# Tracing a minibinder interface on Caudoviricetes RuvC

A tyrosine on one helix of RuvC, from Caudoviricetes, lay where both helices of a 70-residue minibinder met the target. Its ring offered a broad packing surface, and its hydroxyl could form hydrogen bonds. All structures and binding effects described here were computed, and none was measured.

Target sequence: MRLLALDQSLNTTGVAVFDNDKILNCGAFTIHSNQELGKRLTEFLYELDDLYETYHFDAIVYEDIQLQMGNVETYKKLAYVQAMILFWCEKHEKNLYCLSPSHWRKILKDKYGMSWGRKRAEQKQTAIDFIQEHYKKEVDSDTADAICIGCAANIEINKTESAF

Starting binder: DDEDDALLDAIDRLVTEWFAERLEEIEASGSADSPRRLRRARRAARRFRAIRRAARGGGSVSFGFVDDDQ

Computed backbone of the complex, before any changes:
Amino acid sequence: MRLLALDQSLNTTGVAVFDNDKILNCGAFTIHSNQELGKRLTEFLYELDDLYETYHFDAIVYEDIQLQMGNVETYKKLAYVQAMILFWCEKHEKNLYCLSPSHWRKILKDKYGMSWGRKRAEQKQTAIDFIQEHYKKEVDSDTADAICIGCAANIEINKTESAF
Amino acid sequence: DDEDDALLDAIDRLVTEWFAERLEEIEASGSADSPRRLRRARRAARRFRAIRRAARGGGSVSFGFVDDDQ
Repeated sequence: MRLLALDQSLNTTGVAVFDNDKILNCGAFTIHSNQELGKRLTEFLYELDDLYETYHFDAIVYEDIQLQMGNVETYKKLAYVQAMILFWCEKHEKNLYCLSPSHWRKILKDKYGMSWGRKRAEQKQTAIDFIQEHYKKEVDSDTADAICIGCAANIEINKTESAF
Repeated sequence: DDEDDALLDAIDRLVTEWFAERLEEIEASGSADSPRRLRRARRAARRFRAIRRAARGGGSVSFGFVDDDQ
């Protein structure tokens, strides 16, 4: 099963493509903030189209977005990025999975014994170190979370399939 | 921003119309997997409405990990 994992945002989106437990490719794409919101959302859909034409993935996993105090306008825009992913998956009849940050970190902690720390910088470095150890890949912070999201999603998917 | 809101209203209308047409298409197909496809499309439409509601100041939204077609 081929999985596209997204650490989606308003600007730089982390991307990882898995073929089962192997990373086929990873990286990030940037949609520049000097454009109107509608054009940015349209470009996001075009990026999904390009990824699909290249990799022909069977499913997407993305990060659930939480409303934070004082970030209502940012949350609104990020919610519409989530809506575009949802729409894209329904249009192409692809399976869609969702993991919150706390959820995918817990999955990896339970499986690999990782210690995430409390600060964002510590959490980013933990992700980078895990990927170096587990996948033998050196990645930047924009890519690291997408790989971890995809890794956690594959663990959860395999649990469901193994139970049958 | 007013320009952003007008565009989001247009997106909301277009996606809502798309879901309505999609559901009619699946019903009209009469295929053996139509019940499964209807459940998936209806769930996606409900999730889109929930995202829209949260984005417009209704609060936050959270979804479970697995597809409701399990």

That tyrosine was target Y80. The binder's first helix ran from target L37 past Y80 to F87, its second covered target A79, A83 and L86, and its tail placed F65 against target Y97, L99 and I157. Each trial mutated the best design so far.

## The second helix and the tail

Trial 1 combined R52→T in the second helix with V66→R in the tail. R52 had only grazed target Y80, as V66 had target Y97. The modelled interaction became stronger, and both mutations were kept. T52 packed against Y80, while R66 lay along Y97 and hydrogen-bonded to it and to target T160. Binder L7, I11 and F48 gained packing against target L37, Y80 and M84, respectively, although binder A55 lost Y80 and binder V61 lost its backbone hydrogen bond to target Y75. A compact threonine may have fitted better beside the ring, and arginine could reach farther than valine, but neither mutation was tested alone.

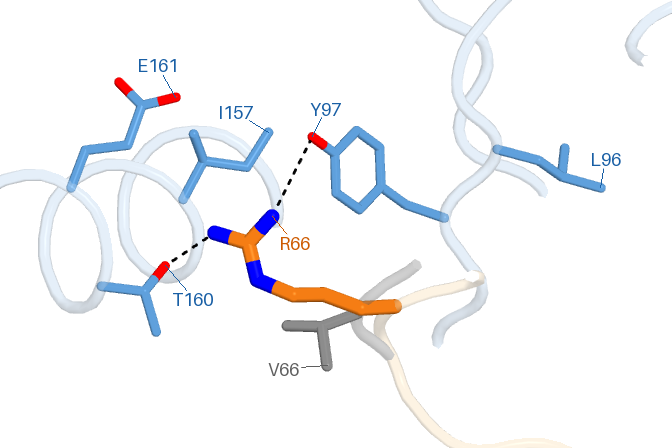
V66→R near target Y97 and T160, with the old side chain gray, the new one orange and target residues blue. Here and below, any dashes link polar atoms that lie close in one sampled model; the text counts only contacts that most of the models share.

Trial 2 made D67→S in the tail, where the aspartate had rested against target L96. The modelled interaction stayed about the same, so D67 remained. S67 formed a backbone-to-backbone hydrogen bond with L96, a kind of bond that needs no particular side chain and may simply have replaced the earlier packing.

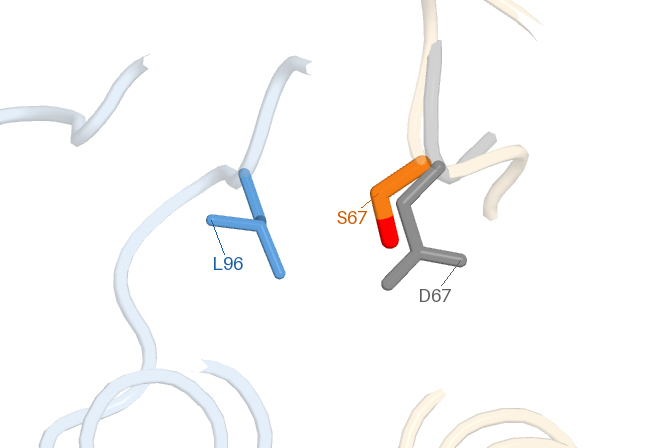
D67→S beside target L96.

Trial 3 paired G64→K with R66→E. Binder G64 had lightly touched target C98, and R66 had bonded to target Y97 and T160. Predicted strength hardly moved, and neither mutation was kept. K64 stayed at the fringe, E66 found no lasting partner, binder I51 left target Q82, and binder F65 lost its backbone bond to C98. Tolerance of these losses suggested that the R66 contacts were not essential.

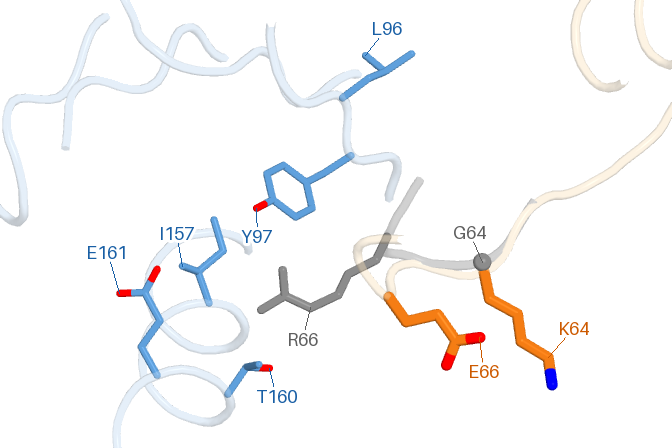
R66→E and G64→K with target L96, Y97, I157 and T160.

Trial 4 introduced R37→K in the second helix and G59→R in the following loop. R37 had formed a salt bridge with target E93, and G59 had brushed target L67 and Y75. The modelled interaction held level, and the pair was dropped. K37 preserved the bridge and R59 remained peripheral, which probably explained the result, although binder S60 gained contact with target Q66.

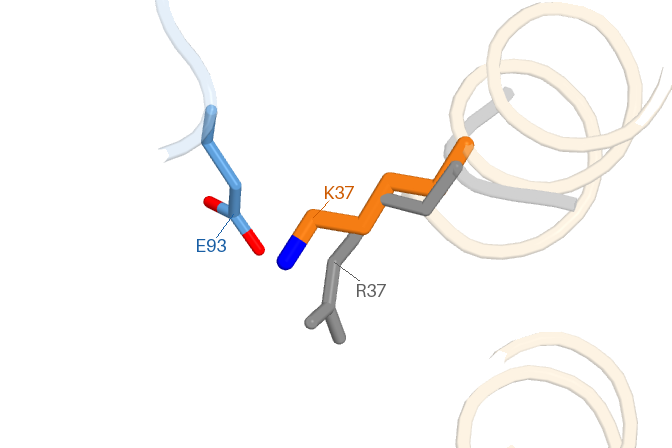
R37→K beside target E93.

## The start of the first helix

Trial 5 made L7→V, shortening a side chain that had packed against target L37 and G38. This strengthened the modelled interaction, and V7 joined T52 and R66 in the best design so far. Valine retained only the L37 contact. A smaller, less flexible side chain may have sat more comfortably there, but the contacts alone did not explain the gain.

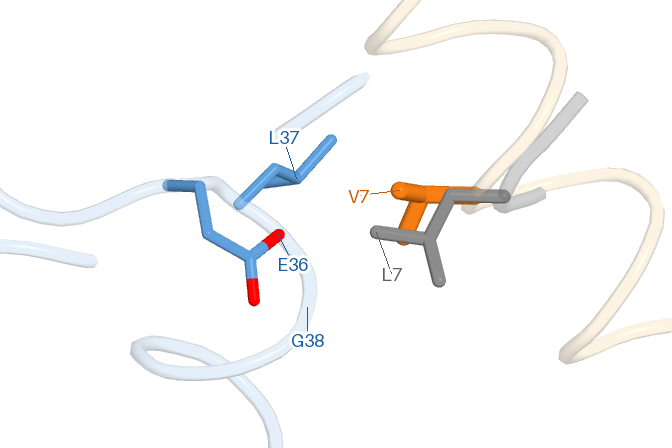
L7→V near target E36, L37 and G38.

In trial 6, D1→N neutralized a terminal side chain that had scarcely reached target E73. Predicted binding was essentially unchanged, and D1 stayed. N1 made no persistent contact, so the position was probably too remote for its charge to matter.

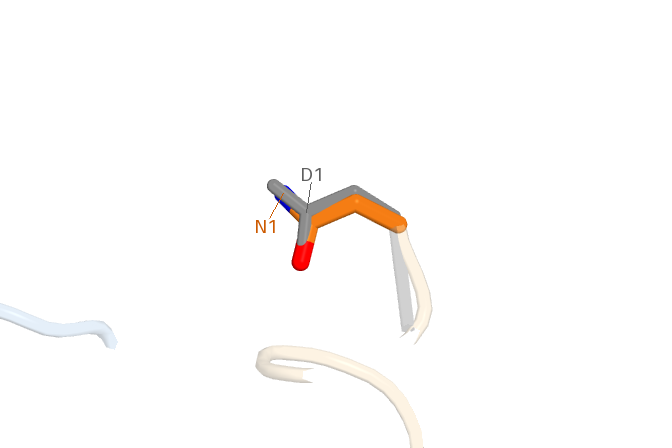
D1→N, with no target residue near enough to be drawn.

Trial 7 combined L8→F with D67→S. Binder L8 had nestled against target L37, K76 and Y80, while D67 by now only skimmed target L96. The modelled interaction was about as strong as before, and neither mutation was retained. F8 added target K77 to the leucine's partners, and S67 remained marginal. Binder V7 reached target G38, and binder R56 no longer sat close to the like charge of K76. Leucine apparently filled this patch well enough.

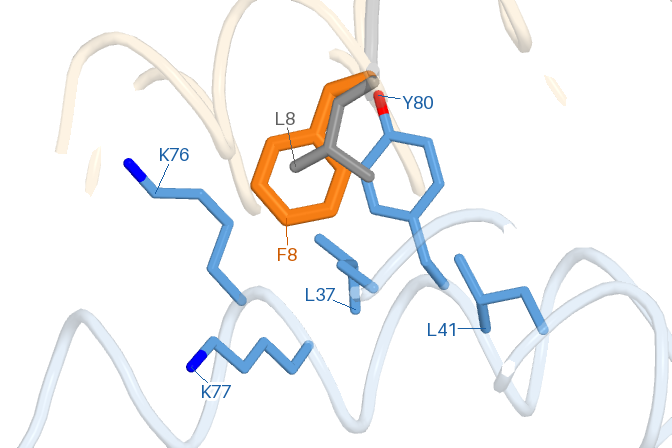
L8→F among target L37, K76, K77 and Y80.

Trial 8 coupled L8→F, at the same patch, with T16→D, at a first-helix position lacking a stable target contact. No appreciable change in predicted strength followed, and both were set aside. F8 again reached target K77, binder V7 met target G38, and binder F48 met target F87. D16 found no partner, so its charge probably had little to act on.

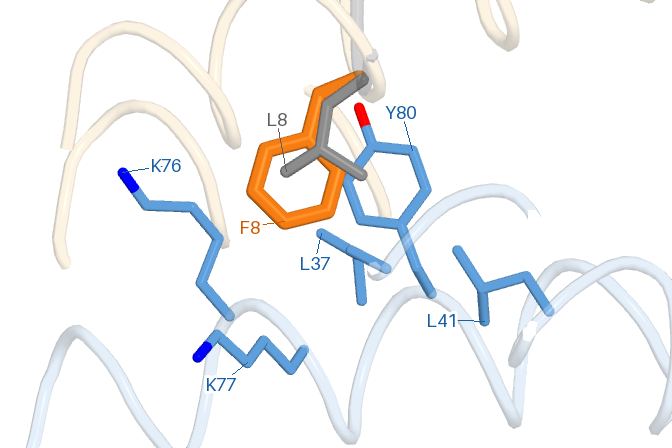
L8→F with target L37, L41, K76, K77 and Y80.

Trial 9 tested D5→N, where the aspartate had formed a salt bridge with target K76. The modelled interaction remained similar, and D5 was retained. N5 hydrogen-bonded to the same lysine, and the close approach between the charges of binder R56 and target K76 disappeared. Together these may have offset the lost bridge.

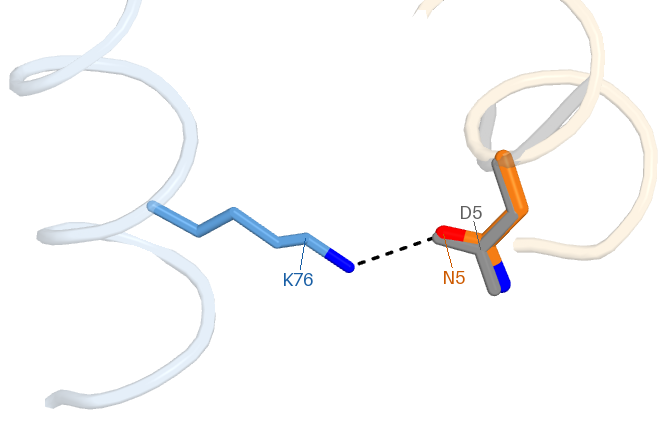
D5→N beside target K76.

Trial 10 joined D2→E to L8→F. D2 had no regular partner, whereas L8 lay against target L37, K76 and Y80. Predicted binding again held steady, and the pair was not adopted. E2 stayed free of the target. The contacts of F8 with target K77 and of binder V7 with target G38 returned, perhaps balanced by binder F48 losing target M84.

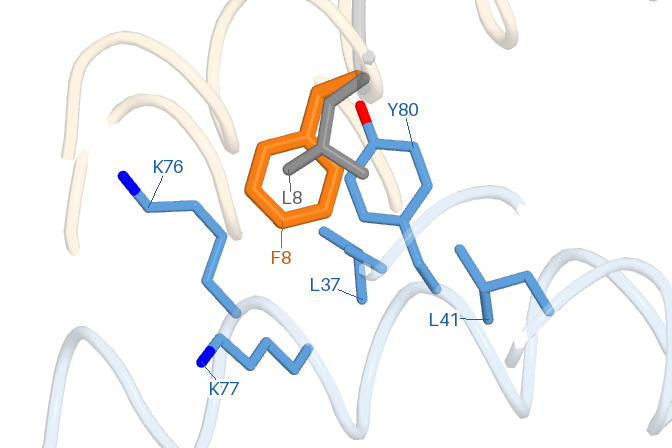
L8→F near target L37, K77 and Y80.

## The target's strand and helical face

Trial 11 applied D67→S alone to the V7-containing design, where D67 made only glancing contact with target L96. The modelled interaction was little altered, and the aspartate stayed. The backbone hydrogen bond to L96 reappeared, but seemingly contributed little near the end of the tail.

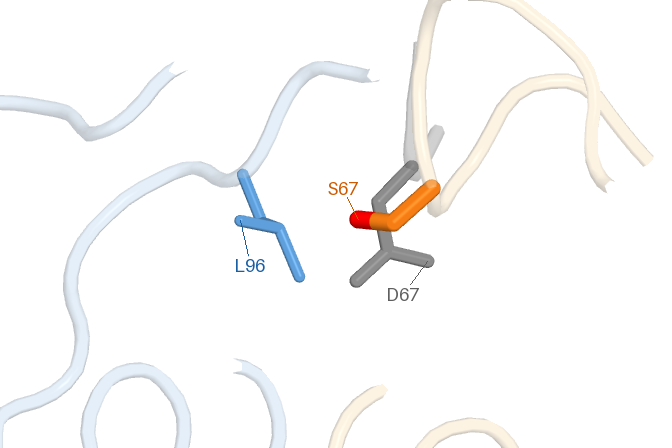
D67→S next to target L96.

Trial 12 isolated L8→F at its site against target L37, K76 and Y80. It left the modelled interaction neither clearly stronger nor weaker, so L8 remained. As in trial 10, the binder gained target K77 and G38 while its F48 lost target M84. The larger ring appeared to redistribute packing without improving it.

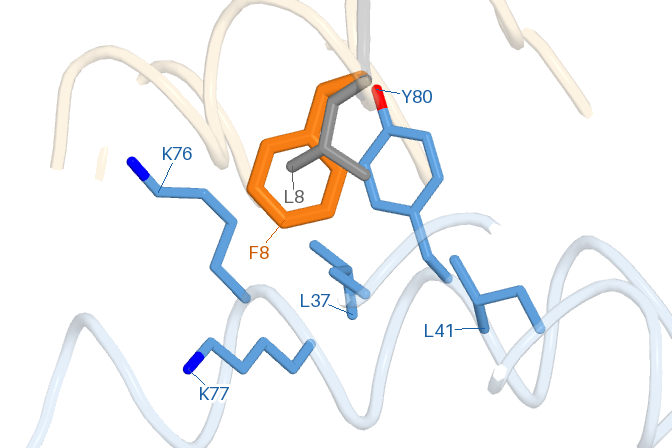
L8→F alongside target L37, K76, K77 and Y80.

Trial 13 made A44→M in the second helix, where alanine had touched target E90. Predicted strength was comparable, and the mutation was dropped. Methionine extended to target L86 and L96 while keeping E90, and binder R40 formed a salt bridge with E90. The cost of ordering a long, flexible side chain may have cancelled the extra packing.

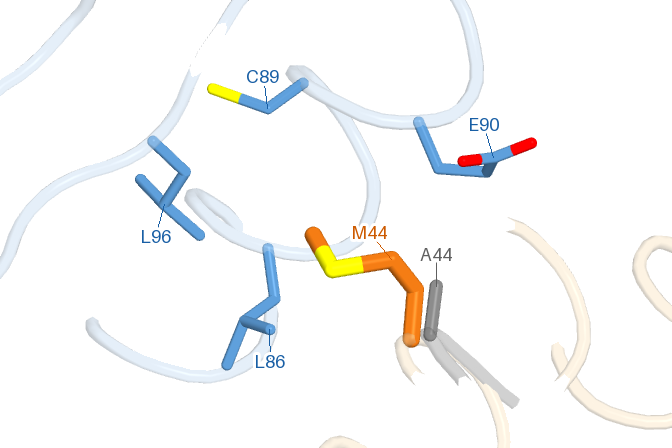
A44→M among target L86, C89, E90 and L96.

Trial 14 combined A44→M and D67→S, replacing residues that had rested on target E90 and grazed target L96, respectively. The modelled interaction stayed level, and neither was kept. M44 and binder R40 repeated their contacts from trial 13, while S67 both packed against L96 and bonded to its backbone. Further contact with L96 apparently offered little.

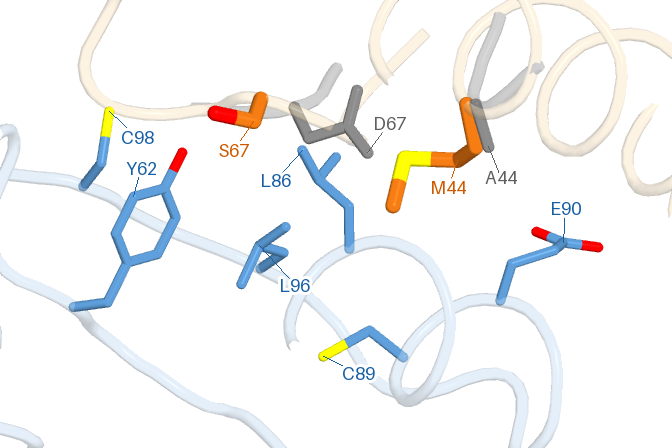
A44→M and D67→S with target L86, E90, L96 and C98.

## The charged edges and the loop

Trial 15 paired R37→K, at the salt bridge to target E93, with A44→M, beside target E90. There was little difference in predicted binding, and the best design so far stood. K37 maintained the bridge, M44 lay against target L86 and E90, and binder R40 paired with E90. Binder R22 lost its hydrogen bond to the E90 backbone, possibly offsetting those additions.

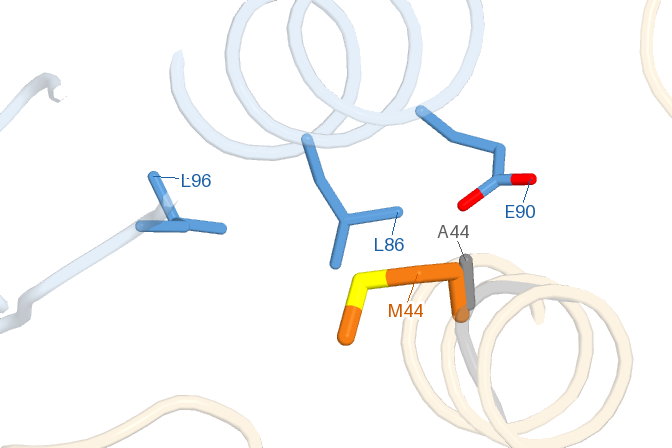
A44→M near target L86, E90 and L96.

Trial 16 combined L8→F with R56→D. Both old residues had packed against target K76 and Y80, with L8 also touching target L37 and R56 placing its positive charge near the lysine's. The modelled interaction scarcely shifted, and both mutations were discarded. D56 formed a salt bridge with K76, but binder D5 lost its own, suggesting that the lysine had merely exchanged partners. Packing was again gained at target K77 and G38 and lost at target M84.

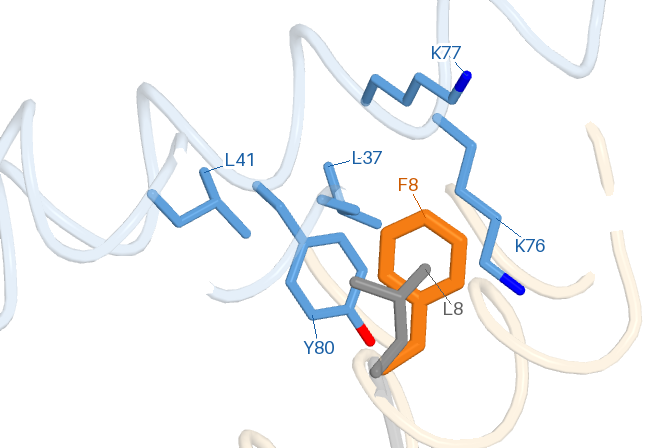
L8→F beside target L37, K76, K77 and Y80.

Trial 17 examined R37→K alone, opposite target E93. Predicted strength was much the same, and R37 stayed. The salt bridge survived, and binder R22 gained packing against target E90. Either positive side chain seemed adequate.

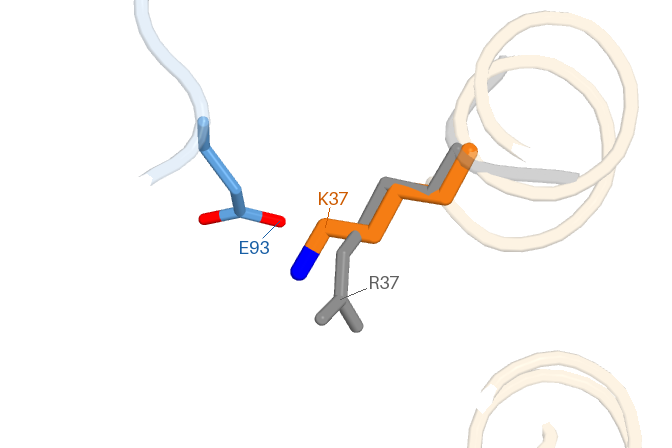
R37→K with target E93.

Trial 18 examined G59→R alone, where glycine had lightly met target L67 and Y75. The modelled interaction showed no clear change, and G59 remained. Binder S60 settled against target Q66 and L67, and the charge of binder R56 was no longer close to target K76. R59 itself still only skimmed the surface, probably too loosely to help.

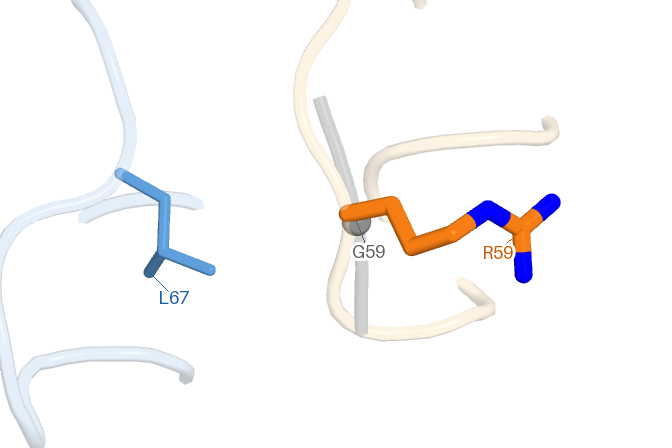
G59→R near target L67.

## The whole interface

The best design overall came from trial 5 and carried L7→V, R52→T and V66→R. Its modelled interaction was far stronger than that of the starting binder, and its interface was predicted with confidence.

Final binder: DDEDDAVLDAIDRLVTEWFAERLEEIEASGSADSPRRLRRARRAARRFRAITRAARGGGSVSFGFRDDDQ

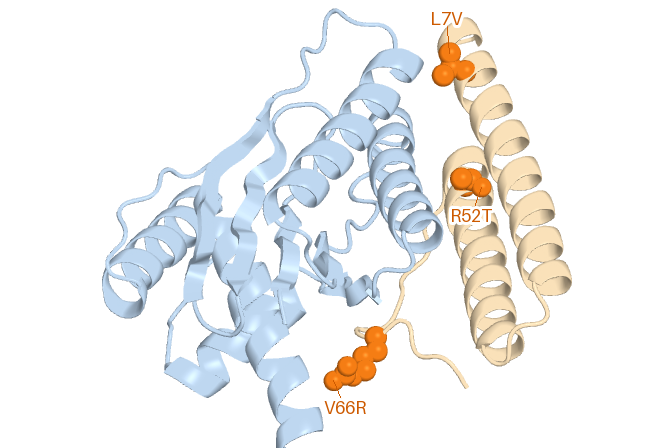
The final complex, with the target pale blue, the binder pale orange and the side chains from L7→V, R52→T and V66→R as orange spheres.

The predictions favored a binder that surrounded target Y80 with L8, I11, T52 and a hydrogen-bonding D12, and that offered target L37 a compact valine at position 7, the only mutation shown to help by itself. Threonine at 52 and arginine at 66 helped as a pair, although the arginine's contacts appeared dispensable.

Hydrophobic binder residues supplied much of the remaining interface: V15 and W18 against target F87, F48 and I51 around target A83, and F65 against target Y97, L99 and I157. These were never varied, so their importance was inferred from structure. At the edges, acidic binder D4 and D5 faced target K77 and K76, and basic binder R22 and R37 faced target E93. Asparagine at 5 or lysine at 37 served about equally well.

The predictions favored avoiding the larger leucine at binder position 7. They gave no reason to add bulk at 8, 44 or 59, or to adjust the peripheral positions 1, 2, 16 and 67, even where doing so created new contacts.